# Fitting a Nanobody to Transfer Agent, One Substitution at a Time

Target, Transfer Agent from Hyphomicrobiales (possibly one domain of it): MANKYRGEIDAKFDGRTYTLCLTLGALAELESAFEVDNLLDLTERFRQGSFRADDMIRILGAGLRGGGHCLSNDDVAEIRADGGITGIATCVSELLNATFASDEVIIPPQNAPESAPINQ

Starting binder, a nanobody of 118 residues: QVQLQESGGGLVQAGGSLRLSCAASAAVSSFVMYGWYRQAPGKERAAAAAARRDGSTTAADSVKGRFTISRDNAKNTVYLQMNSLKPEDTAVYYCAALVGRNGLRVYWGQGTQVTVSS

Modelled complex:
């Protein structure tokens, strides 16, 4: 059963329920696969509809492996989700939200380092 | 660029303990996630233990109950306490962190060798 406080989600593929999680290793896979320096760019590309089917397979694959399942991206490409490509896109959206939503991303203040005012 | 530097590896006999340290050049309190990965000879790098900012932790089944991840915000250091070590724990151990600083990125250390003799 998925623990949302760990950034996990459950998804049903081919009649089976899988736990997905974008762990550190999964995120490193995605940084390399999408050639991004800022993982928040992935969520923006998704919102803009810039993802192809292969991009969604990469995210699902990374999430499935992060959830402990030994599935290659080729295995993931053969998965049948309820709702077809729309069901896959919904799963990707849920995974990204669980990973990057409000309790996930707290960007530290980008202070002037040692020059911050003492009385401020 | 965040730098992570592991230390504390070495040779230890089976049943022994080691504590790995990962010194960070940025505040570890700002890490969204942090963890330890390991790569045994001839194998791919795999998760050993990880934690999220909210305090939740995970560990691989093979190390559950033996390895504990922690951090010390004052020392900017992440730790891995490894107890009841087995020869199968022999690997290079890598510190990793998800850091949000002008973007959200994963950073890796260079690794430290742990060798467990029987």
């Amino acid at each position: 059963m998925a623990n949302k406080y760990r950034g996990e989600i459950d998804a049903k593929f081919d009649g089976r329920t899988y736990t997905l999680c974008l762990t550190l290793g999964a995120l490193a896979e995605l940084e390399s696969a999408f050639e991004v320096d800022n993982l928040l760019d992935l969520t923006e590309r998704f919102r803009q509809g810039s993802f192809r089917a292969d991009d969604m397979i990469r995210i699902l694959g990374a999430g499935l492996r992060g959830g402990g399942h030994c599935l290659s991206n080729d295995d993931v490409a053969e998965i049948r989700a309820d709702g077809g490509i729309t069901g896959i896109a919904t799963c990707v959206s849920e995974l990204l939200n669980a990973t990057f939503a409000s309790d996930e991303v707290i960007i530290p203040p980008q202070n002037a380092p040692e020059s911050a005012p003492i009385n401020q | 660029q965040v730098q992570l530097q592991e230390s504390g590896g070495g040779l230890v006999q089976a049943g022994g303990s080691l504590r790995l340290s990962c010194a960070a050049s940025a505040a570890v309190s700002s890490f969204v996630m942090y963890g330890w990965y390991r790569q045994a000879p001839g194998k791919e790098r795999a998760a050993a233990a990880a934690a999220r900012r909210d305090g939740s932790t995970t560990a691989a089944d093979s190390v559950k109950g033996r390895f504990t991840i922690s951090r010390d915000n004052a020392k900017n250091t992440v730790y891995l306490q490894m107890n009841s070590l087995k020869p199968e724990d022999t690997a290079v151990y890598y510190c990793a962190a998800l850091v949000g600083r002008n973007g959200l990125r994963v950073y890796w250390g260079q690794g430290t060798q742990v060798t467990v003799s029987s």

Structures and binding outcomes alike are computed, read from how a structure prediction model scores the interface; nothing here was measured in a lab. Residues are numbered sequentially along each chain.

The site on the target is a largely greasy helical surface, with L24, L27, A28, L39, L40 and F100, edged by polar and charged residues: Y5, R6, E31, D37 and N38. In the starting model, the binder's CDR3 covers much of it. Binder L98 packs against target L27, L104 against L39, L40 and F100, and V106 against L24, L27, A28 and E31. From CDR1, M33 reaches L24 and L27. From CDR2, R52 and T58 meet R6. Framework residues Y37 and W108 add contacts at L24, G25 and A28.

Each round changes the best design so far, called the baseline. A variant replaces it only if its predicted binding is better.

## Round 1: L98M

What happens when L98, in the binder's CDR3, becomes methionine? Predicted binding is greatly reduced, and the baseline stays. L98 packs on target L27, but with methionine the model finds no placement it can trust. Both side chains are hydrophobic and similar in size, so the contacts alone don't explain so large a drop.

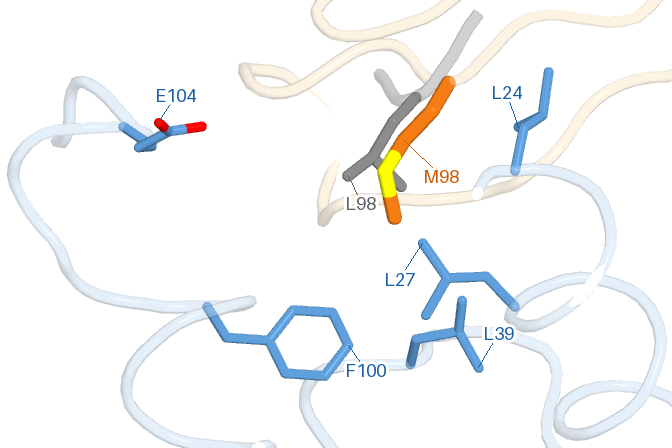
Close-up of L98M, with the old side chain in gray, the new one in orange and target residues including L24, L27 and L39 in blue. The close-ups each come from a single predicted structure, whose polar contacts are dashed; the text goes by what most predictions agree on, which may be fewer bonds.

## Round 2: R52H + D54Y + L104G + V106P

Can two CDR2 and two CDR3 positions change together? Predicted binding falls sharply, so none of the four is kept. The baseline's R52 packs on target R6 and its side chain hydrogen-bonds to the backbone of Y5 and R6, while D54 sits near target D103, a like charge. L104 and V106 cover the greasy surface. The variant has no reliable pose. Glycine has no side chain to replace leucine's packing, which may contribute, but the round can't separate the four effects.

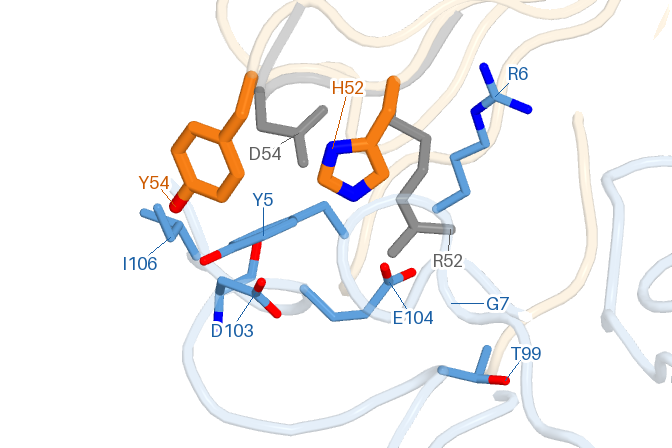
R52H and D54Y laid onto the earlier design's pose, near target residues Y5, R6 and D103.

## Round 3: L104N

Would asparagine serve at CDR3 position 104? The prediction is much weaker binding, and L104 remains. This leucine packs on target L39, L40 and F100, and its backbone hydrogen-bonds to N38 and to the backbone of L39. With asparagine, no dependable arrangement emerges. A likely reason is polarity: an amide is a poor match for that hydrophobic trio.

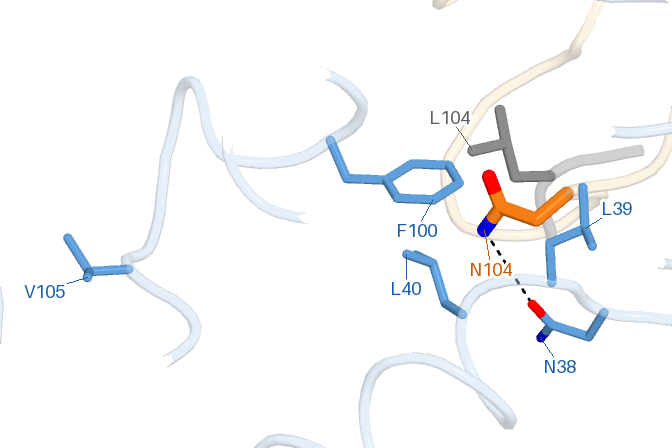
Close-up of L104N beside target residues N38, L39, L40 and F100.

## Round 4: M33V + R52I + A96F + G100V

How does the design take four hydrophobic replacements across its three CDRs? Predicted binding is greatly reduced, and the baseline is unchanged. M33 packs on target L24 and L27, and R52 holds its contacts at Y5 and R6; A96 and G100 only brush L24 and I107. The model can't place the variant with confidence. Isoleucine can't make the side-chain hydrogen bonds of R52, a plausible part of the loss, though the edits aren't isolated.

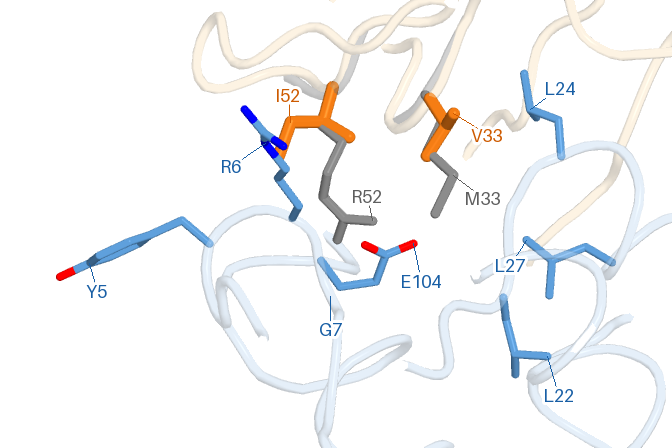
M33V and R52I laid onto the earlier design's pose, near target residues Y5, R6, L24 and L27.

## Round 5: L104F

If position 104 faces a greasy surface, does phenylalanine suit it? Predicted binding drops steeply, and leucine stays. The contacts at stake are again the packing on target L39, L40 and F100 and the backbone bonds to N38 and L39, and the new model offers no trustworthy version of them. Phenylalanine is hydrophobic too, so its larger, aromatic side chain may simply fit this spot poorly.

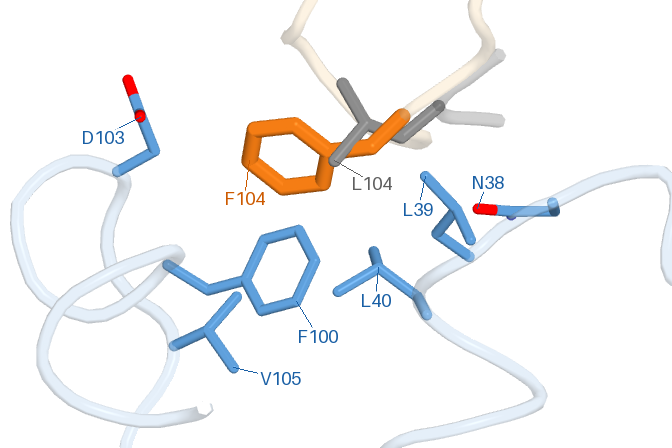
Close-up of L104F beside target residues N38, L39, L40 and F100.

## Round 6: S56E

What does a negative charge do at CDR2 position 56? Predicted binding is improved, and S56E joins the baseline. Serine only grazes target Y5 and R6. Glutamate packs on both and forms a salt bridge with R6. Opposite charges attract, which probably accounts for the gain.

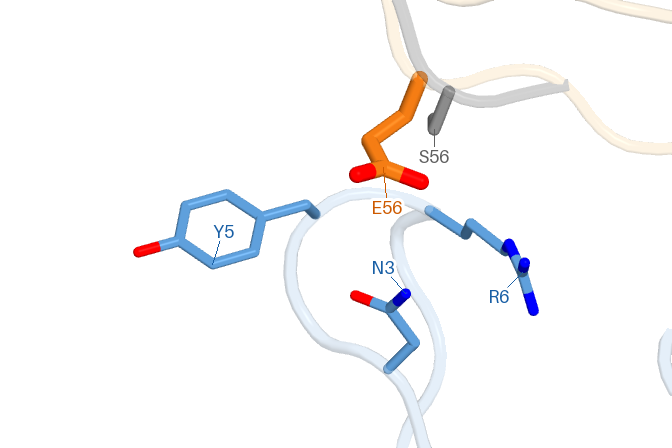
Close-up of S56E beside target residues N3, Y5 and R6.

## Round 7: V106F

Can V106, in CDR3, give way to phenylalanine? Predicted binding is much reduced, so the substitution is dropped. In the current baseline, V106 packs on target L24, L27 and E31, and its backbone hydrogen-bonds to E31. The variant yields no pose worth trusting. Phenylalanine is far bulkier than valine, and the site may lack room for it.

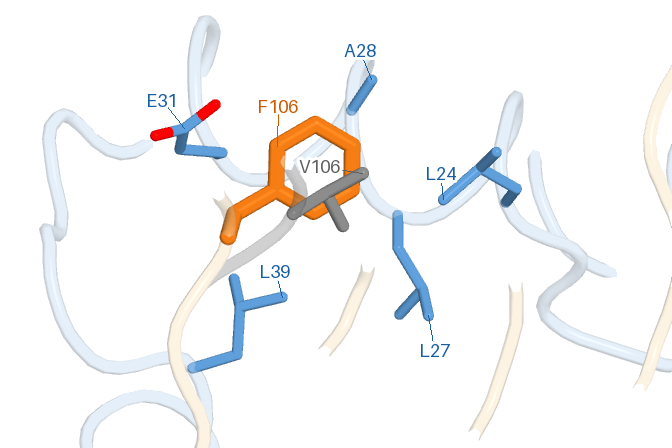
Close-up of V106F beside target residues L24, L27, A28 and E31.

## Round 8: S30W + V99I + G100Y + L104S

What if three positions without steady target contacts change along with L104? The result is a large predicted loss, and the baseline holds. S30, V99 and G100 have little to lose, whereas L104 packs on target L39, L40, F100 and I106. The model no longer settles on one binding arrangement. Serine is small and polar, so lost packing at 104 is a reasonable suspect, but the two new aromatics could matter as well.

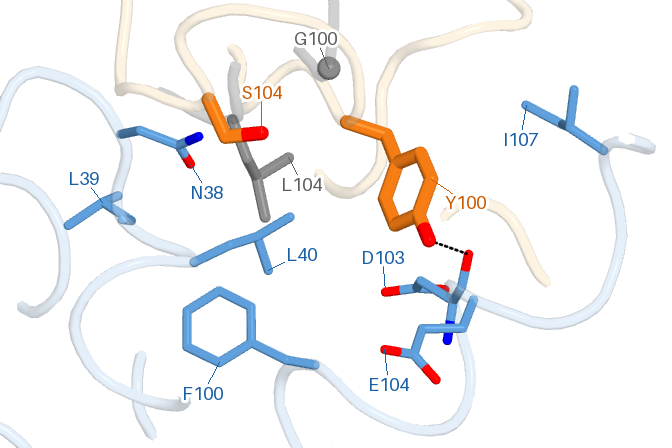
Close-up of G100Y and L104S near target residues N38, L39, L40 and F100.

## Round 9: V106Y

Does tyrosine, an aromatic with a hydroxyl, work at position 106? Predicted binding is again greatly reduced, and V106 is retained. Its packing on target L24, L27 and E31 has no confident replacement in the variant's model. Tyrosine is also much larger than valine, so size is a plausible cause.

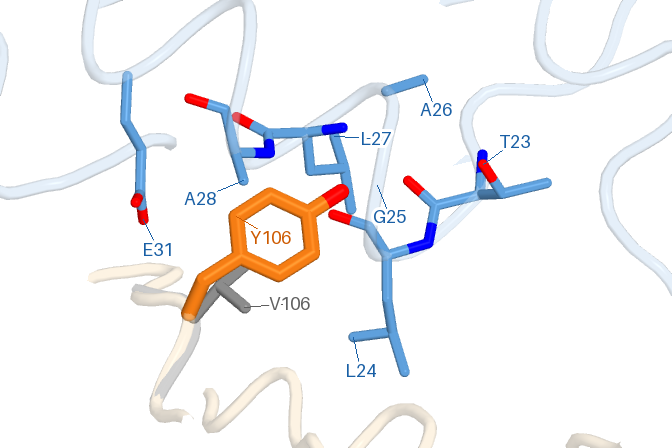
V106Y laid onto the earlier design's pose, near target residues L24, L27, A28 and E31.

## Round 10: L104H

Could histidine at 104 make use of the polar residues nearby? Predicted binding is reduced, though less drastically than in the rounds where the pose is lost, and the baseline stands. Histidine still packs on target L40 and F100, keeps the backbone-to-backbone bond with L39 and gains a hydrogen bond to D103. Gone are the packing on L39 and I106 and the backbone bond to N38; elsewhere, binder L98 loses its packing on L27. The new polar bond apparently doesn't repay the lost hydrophobic contact.

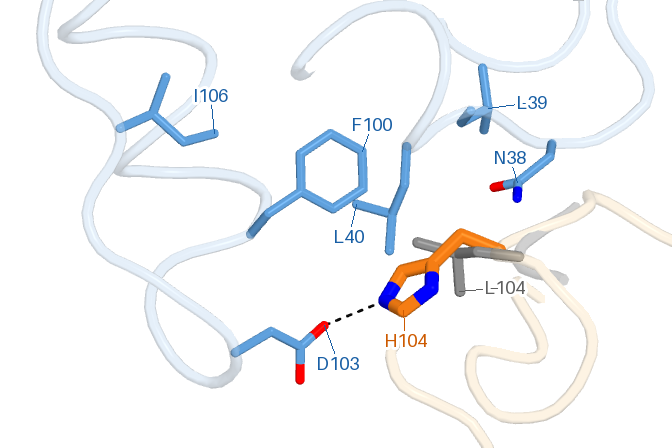
Close-up of L104H beside target residues L39, L40, F100 and D103.

## Round 11: R52H

How does R52H fare by itself? Predicted binding falls by a wide margin, and arginine stays. R52 packs on target R6, and its side chain hydrogen-bonds to the backbone of Y5. With histidine, the predicted complex is no longer dependable. Histidine is shorter, so it may not reach the same partners.

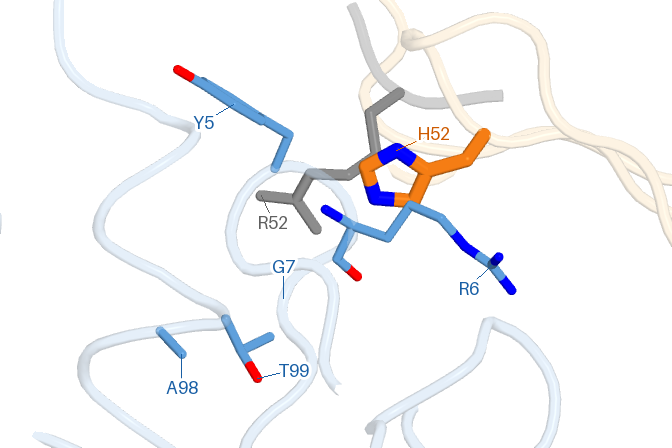
Close-up of R52H beside target residues Y5, R6, A98 and T99.

## Round 12: A97V

What does a slightly larger residue do at CDR3 position 97? Predicted binding is reduced, so alanine is kept. Both alanine and valine merely skim target L24, and no other contact change is seen. The contacts don't explain this result.

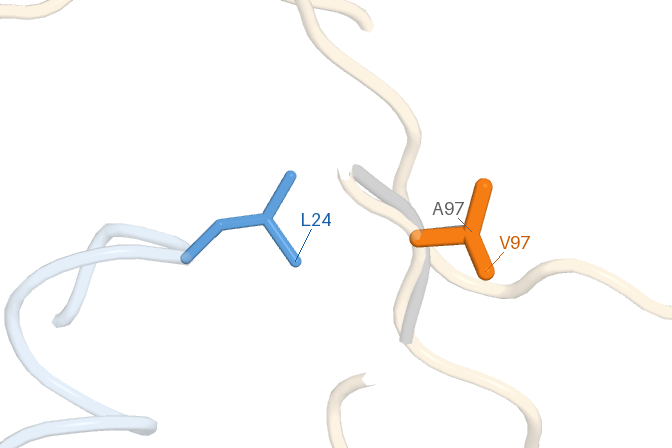
Close-up of A97V beside target residue L24.

## Round 13: V106L

Is leucine, only one carbon larger than valine, tolerated at 106? Predicted binding is greatly reduced, and V106 remains. The valine's packing on target L24, L27 and E31, and its backbone bond to E31, disappear into an uncertain model. Greasiness is preserved, so the extra bulk or different shape is the likelier problem.

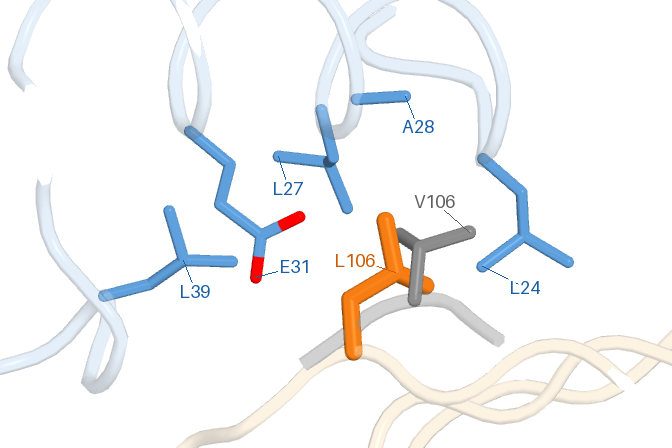
Close-up of V106L beside target residues L24, L27, A28 and E31.

## Round 14: R52P

And proline at position 52? The predicted loss is large, and the baseline keeps R52. Proline's side chain can't form the hydrogen bond that arginine makes to the backbone of target Y5, nor does it carry a charge. That may be why the model fails to find a firm pose.

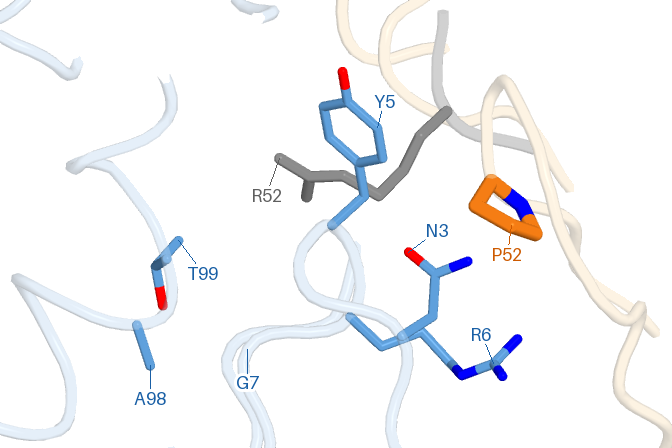
Close-up of R52P beside target residues Y5, R6, A98 and T99.

## Round 15: L98V

Does a smaller hydrophobic residue suit position 98? Predicted binding drops heavily, and L98 is kept. Leucine packs on target L27; the valine variant has no well-defined pose. Valine is shorter and may fill the space less well, though a single packing contact hardly accounts for so large an effect.

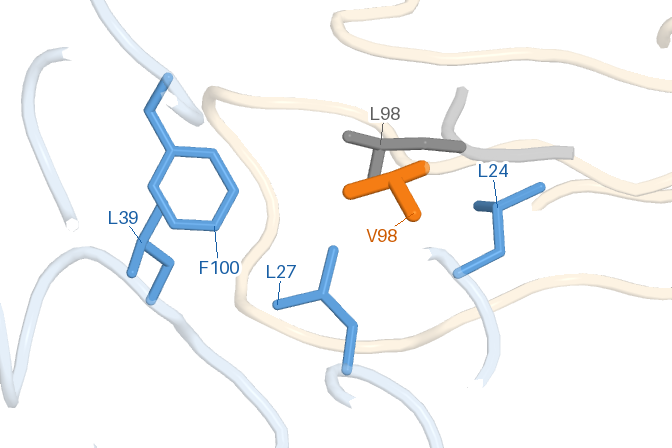
Close-up of L98V beside target residues L24, L27 and L39.

## Round 16: G103Q

What can a side chain add where CDR3 has a glycine? Predicted binding is improved, and G103Q enters the baseline. G103 scarcely meets target N38. Glutamine packs on N38 and its side chain hydrogen-bonds to the backbone of D37, while binder N102 gains a backbone hydrogen bond to N38. R52 loses its bond to Y5. A polar side chain suits this polar edge, a likely source of the gain.

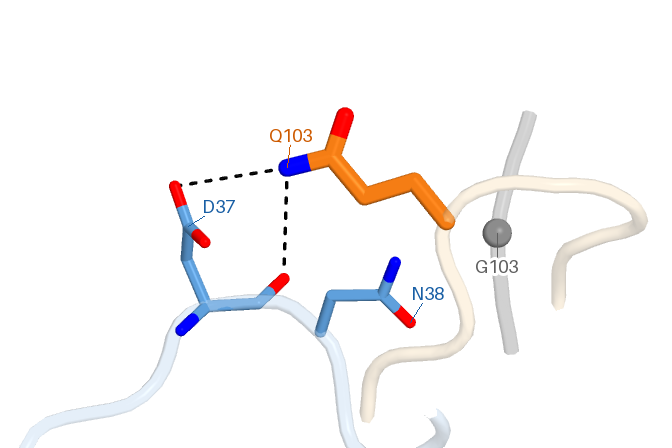
Close-up of G103Q beside target residues D37 and N38.

## Round 17: D54N

Does removing the negative charge at CDR2 position 54 matter? Predicted binding is essentially unchanged, so the baseline keeps D54. Aspartate only touches target Y5 lightly, while asparagine's side chain hydrogen-bonds to that residue's backbone. The added bond brings no predicted benefit here, and the contacts don't show why.

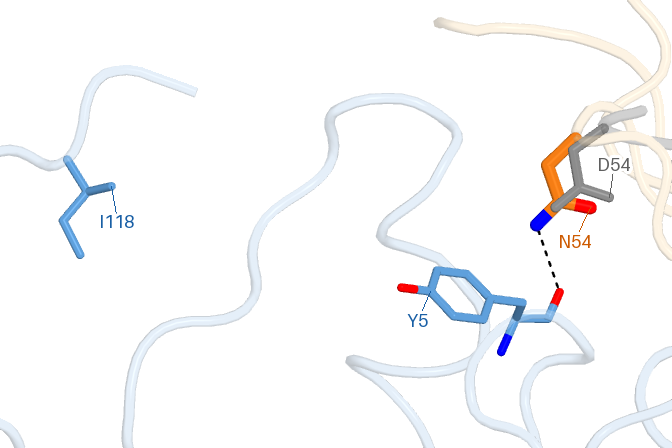
Close-up of D54N beside target residues Y5 and I118.

## Round 18: R53S + D54N + A96V + Q103S

What if D54N returns alongside three other substitutions? Predicted binding is improved, and all four enter the baseline. N54 again bonds to the backbone of target Y5, and V96 packs on L24, which alanine barely met. S103 gives up glutamine's contacts with D37 and N38, L98 loses its packing on L27, and V106 loses L24. Position 53 has no steady contact either way. Valine's extra hydrophobic surface may help, but the gain belongs to the set.

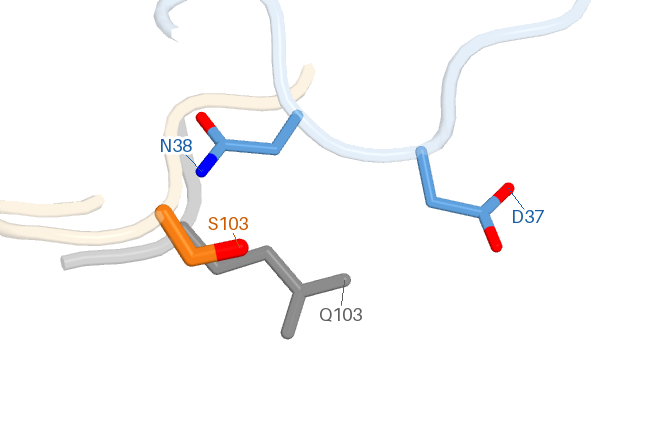
Close-up of Q103S beside target residues D37 and N38.

## Round 19: N54Q + T57I + L98R + L104W

Can CDR2 and CDR3 absorb another four changes? Predicted binding is greatly reduced, and the baseline survives. N54 bonds to the backbone of target Y5, T57 and L98 make only light contacts, and L104 packs on L40 and F100. None of this is recovered in a credible pose. A charged arginine among leucines is a plausible source of trouble, but the round doesn't isolate it.

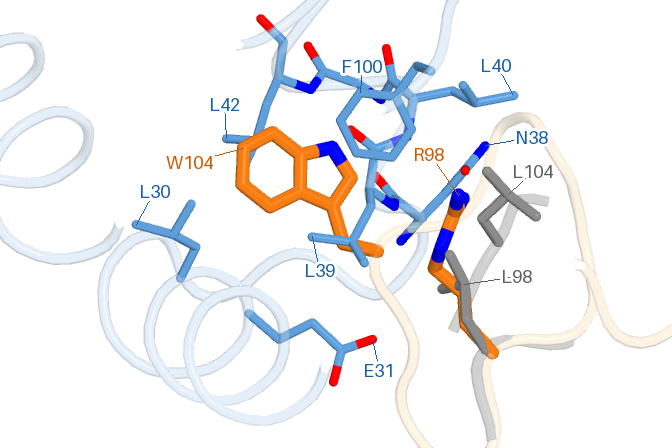
L98R and L104W laid onto the earlier design's pose, near target residues E31, L39, L40 and F100.

## The final design

The best design is the one from round 18, carrying R53S, D54N, S56E, A96V and G103S relative to the start. Its predicted binding is greatly improved over the starting design, with a confident modelled interface.

Final binder: QVQLQESGGGLVQAGGSLRLSCAASAAVSSFVMYGWYRQAPGKERAAAAAARSNGETTAADSVKGRFTISRDNAKNTVYLQMNSLKPEDTAVYYCVALVGRNSLRVYWGQGTQVTVSS

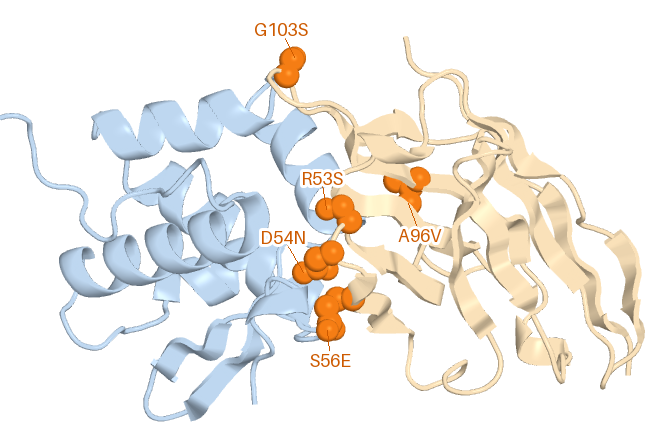
The whole final complex, with the target in pale blue, the binder in pale orange and the side chains that differ from the start as orange spheres.

## What this target wants from a binder

The predictions favor a compact hydrophobic core in CDR3. Position 104 wants leucine against target L39, L40 and F100: asparagine, phenylalanine and histidine all do worse alone, and glycine, serine and tryptophan appear only in groups that fail. Position 106 wants valine near L27, A28 and E31, since leucine, phenylalanine and tyrosine each cost a great deal. Leucine is also favored at 98 over methionine or valine, although its contacts are too modest to say why. Alanine is preferred to valine at 97, also without a clear reason.

Around that core, polarity and charge matter. Position 52 favors arginine, which packs on target R6 and hydrogen-bonds to the target's backbone, though its partners shift between models; histidine and proline both fail alone. Position 56 favors glutamate, whose negative charge suits R6, even though the final model shows packing there rather than a salt bridge. At 103, glutamine improves on glycine, while serine is backed only as part of a group.

Some lessons stay open. Asparagine at 54 makes no difference alone, and valine at 96 is untested outside its group, as are changes to M33. The safest reading is to avoid extra bulk at 106, polar replacements at 104 and the loss of arginine at 52, and to look for gains at the polar rim.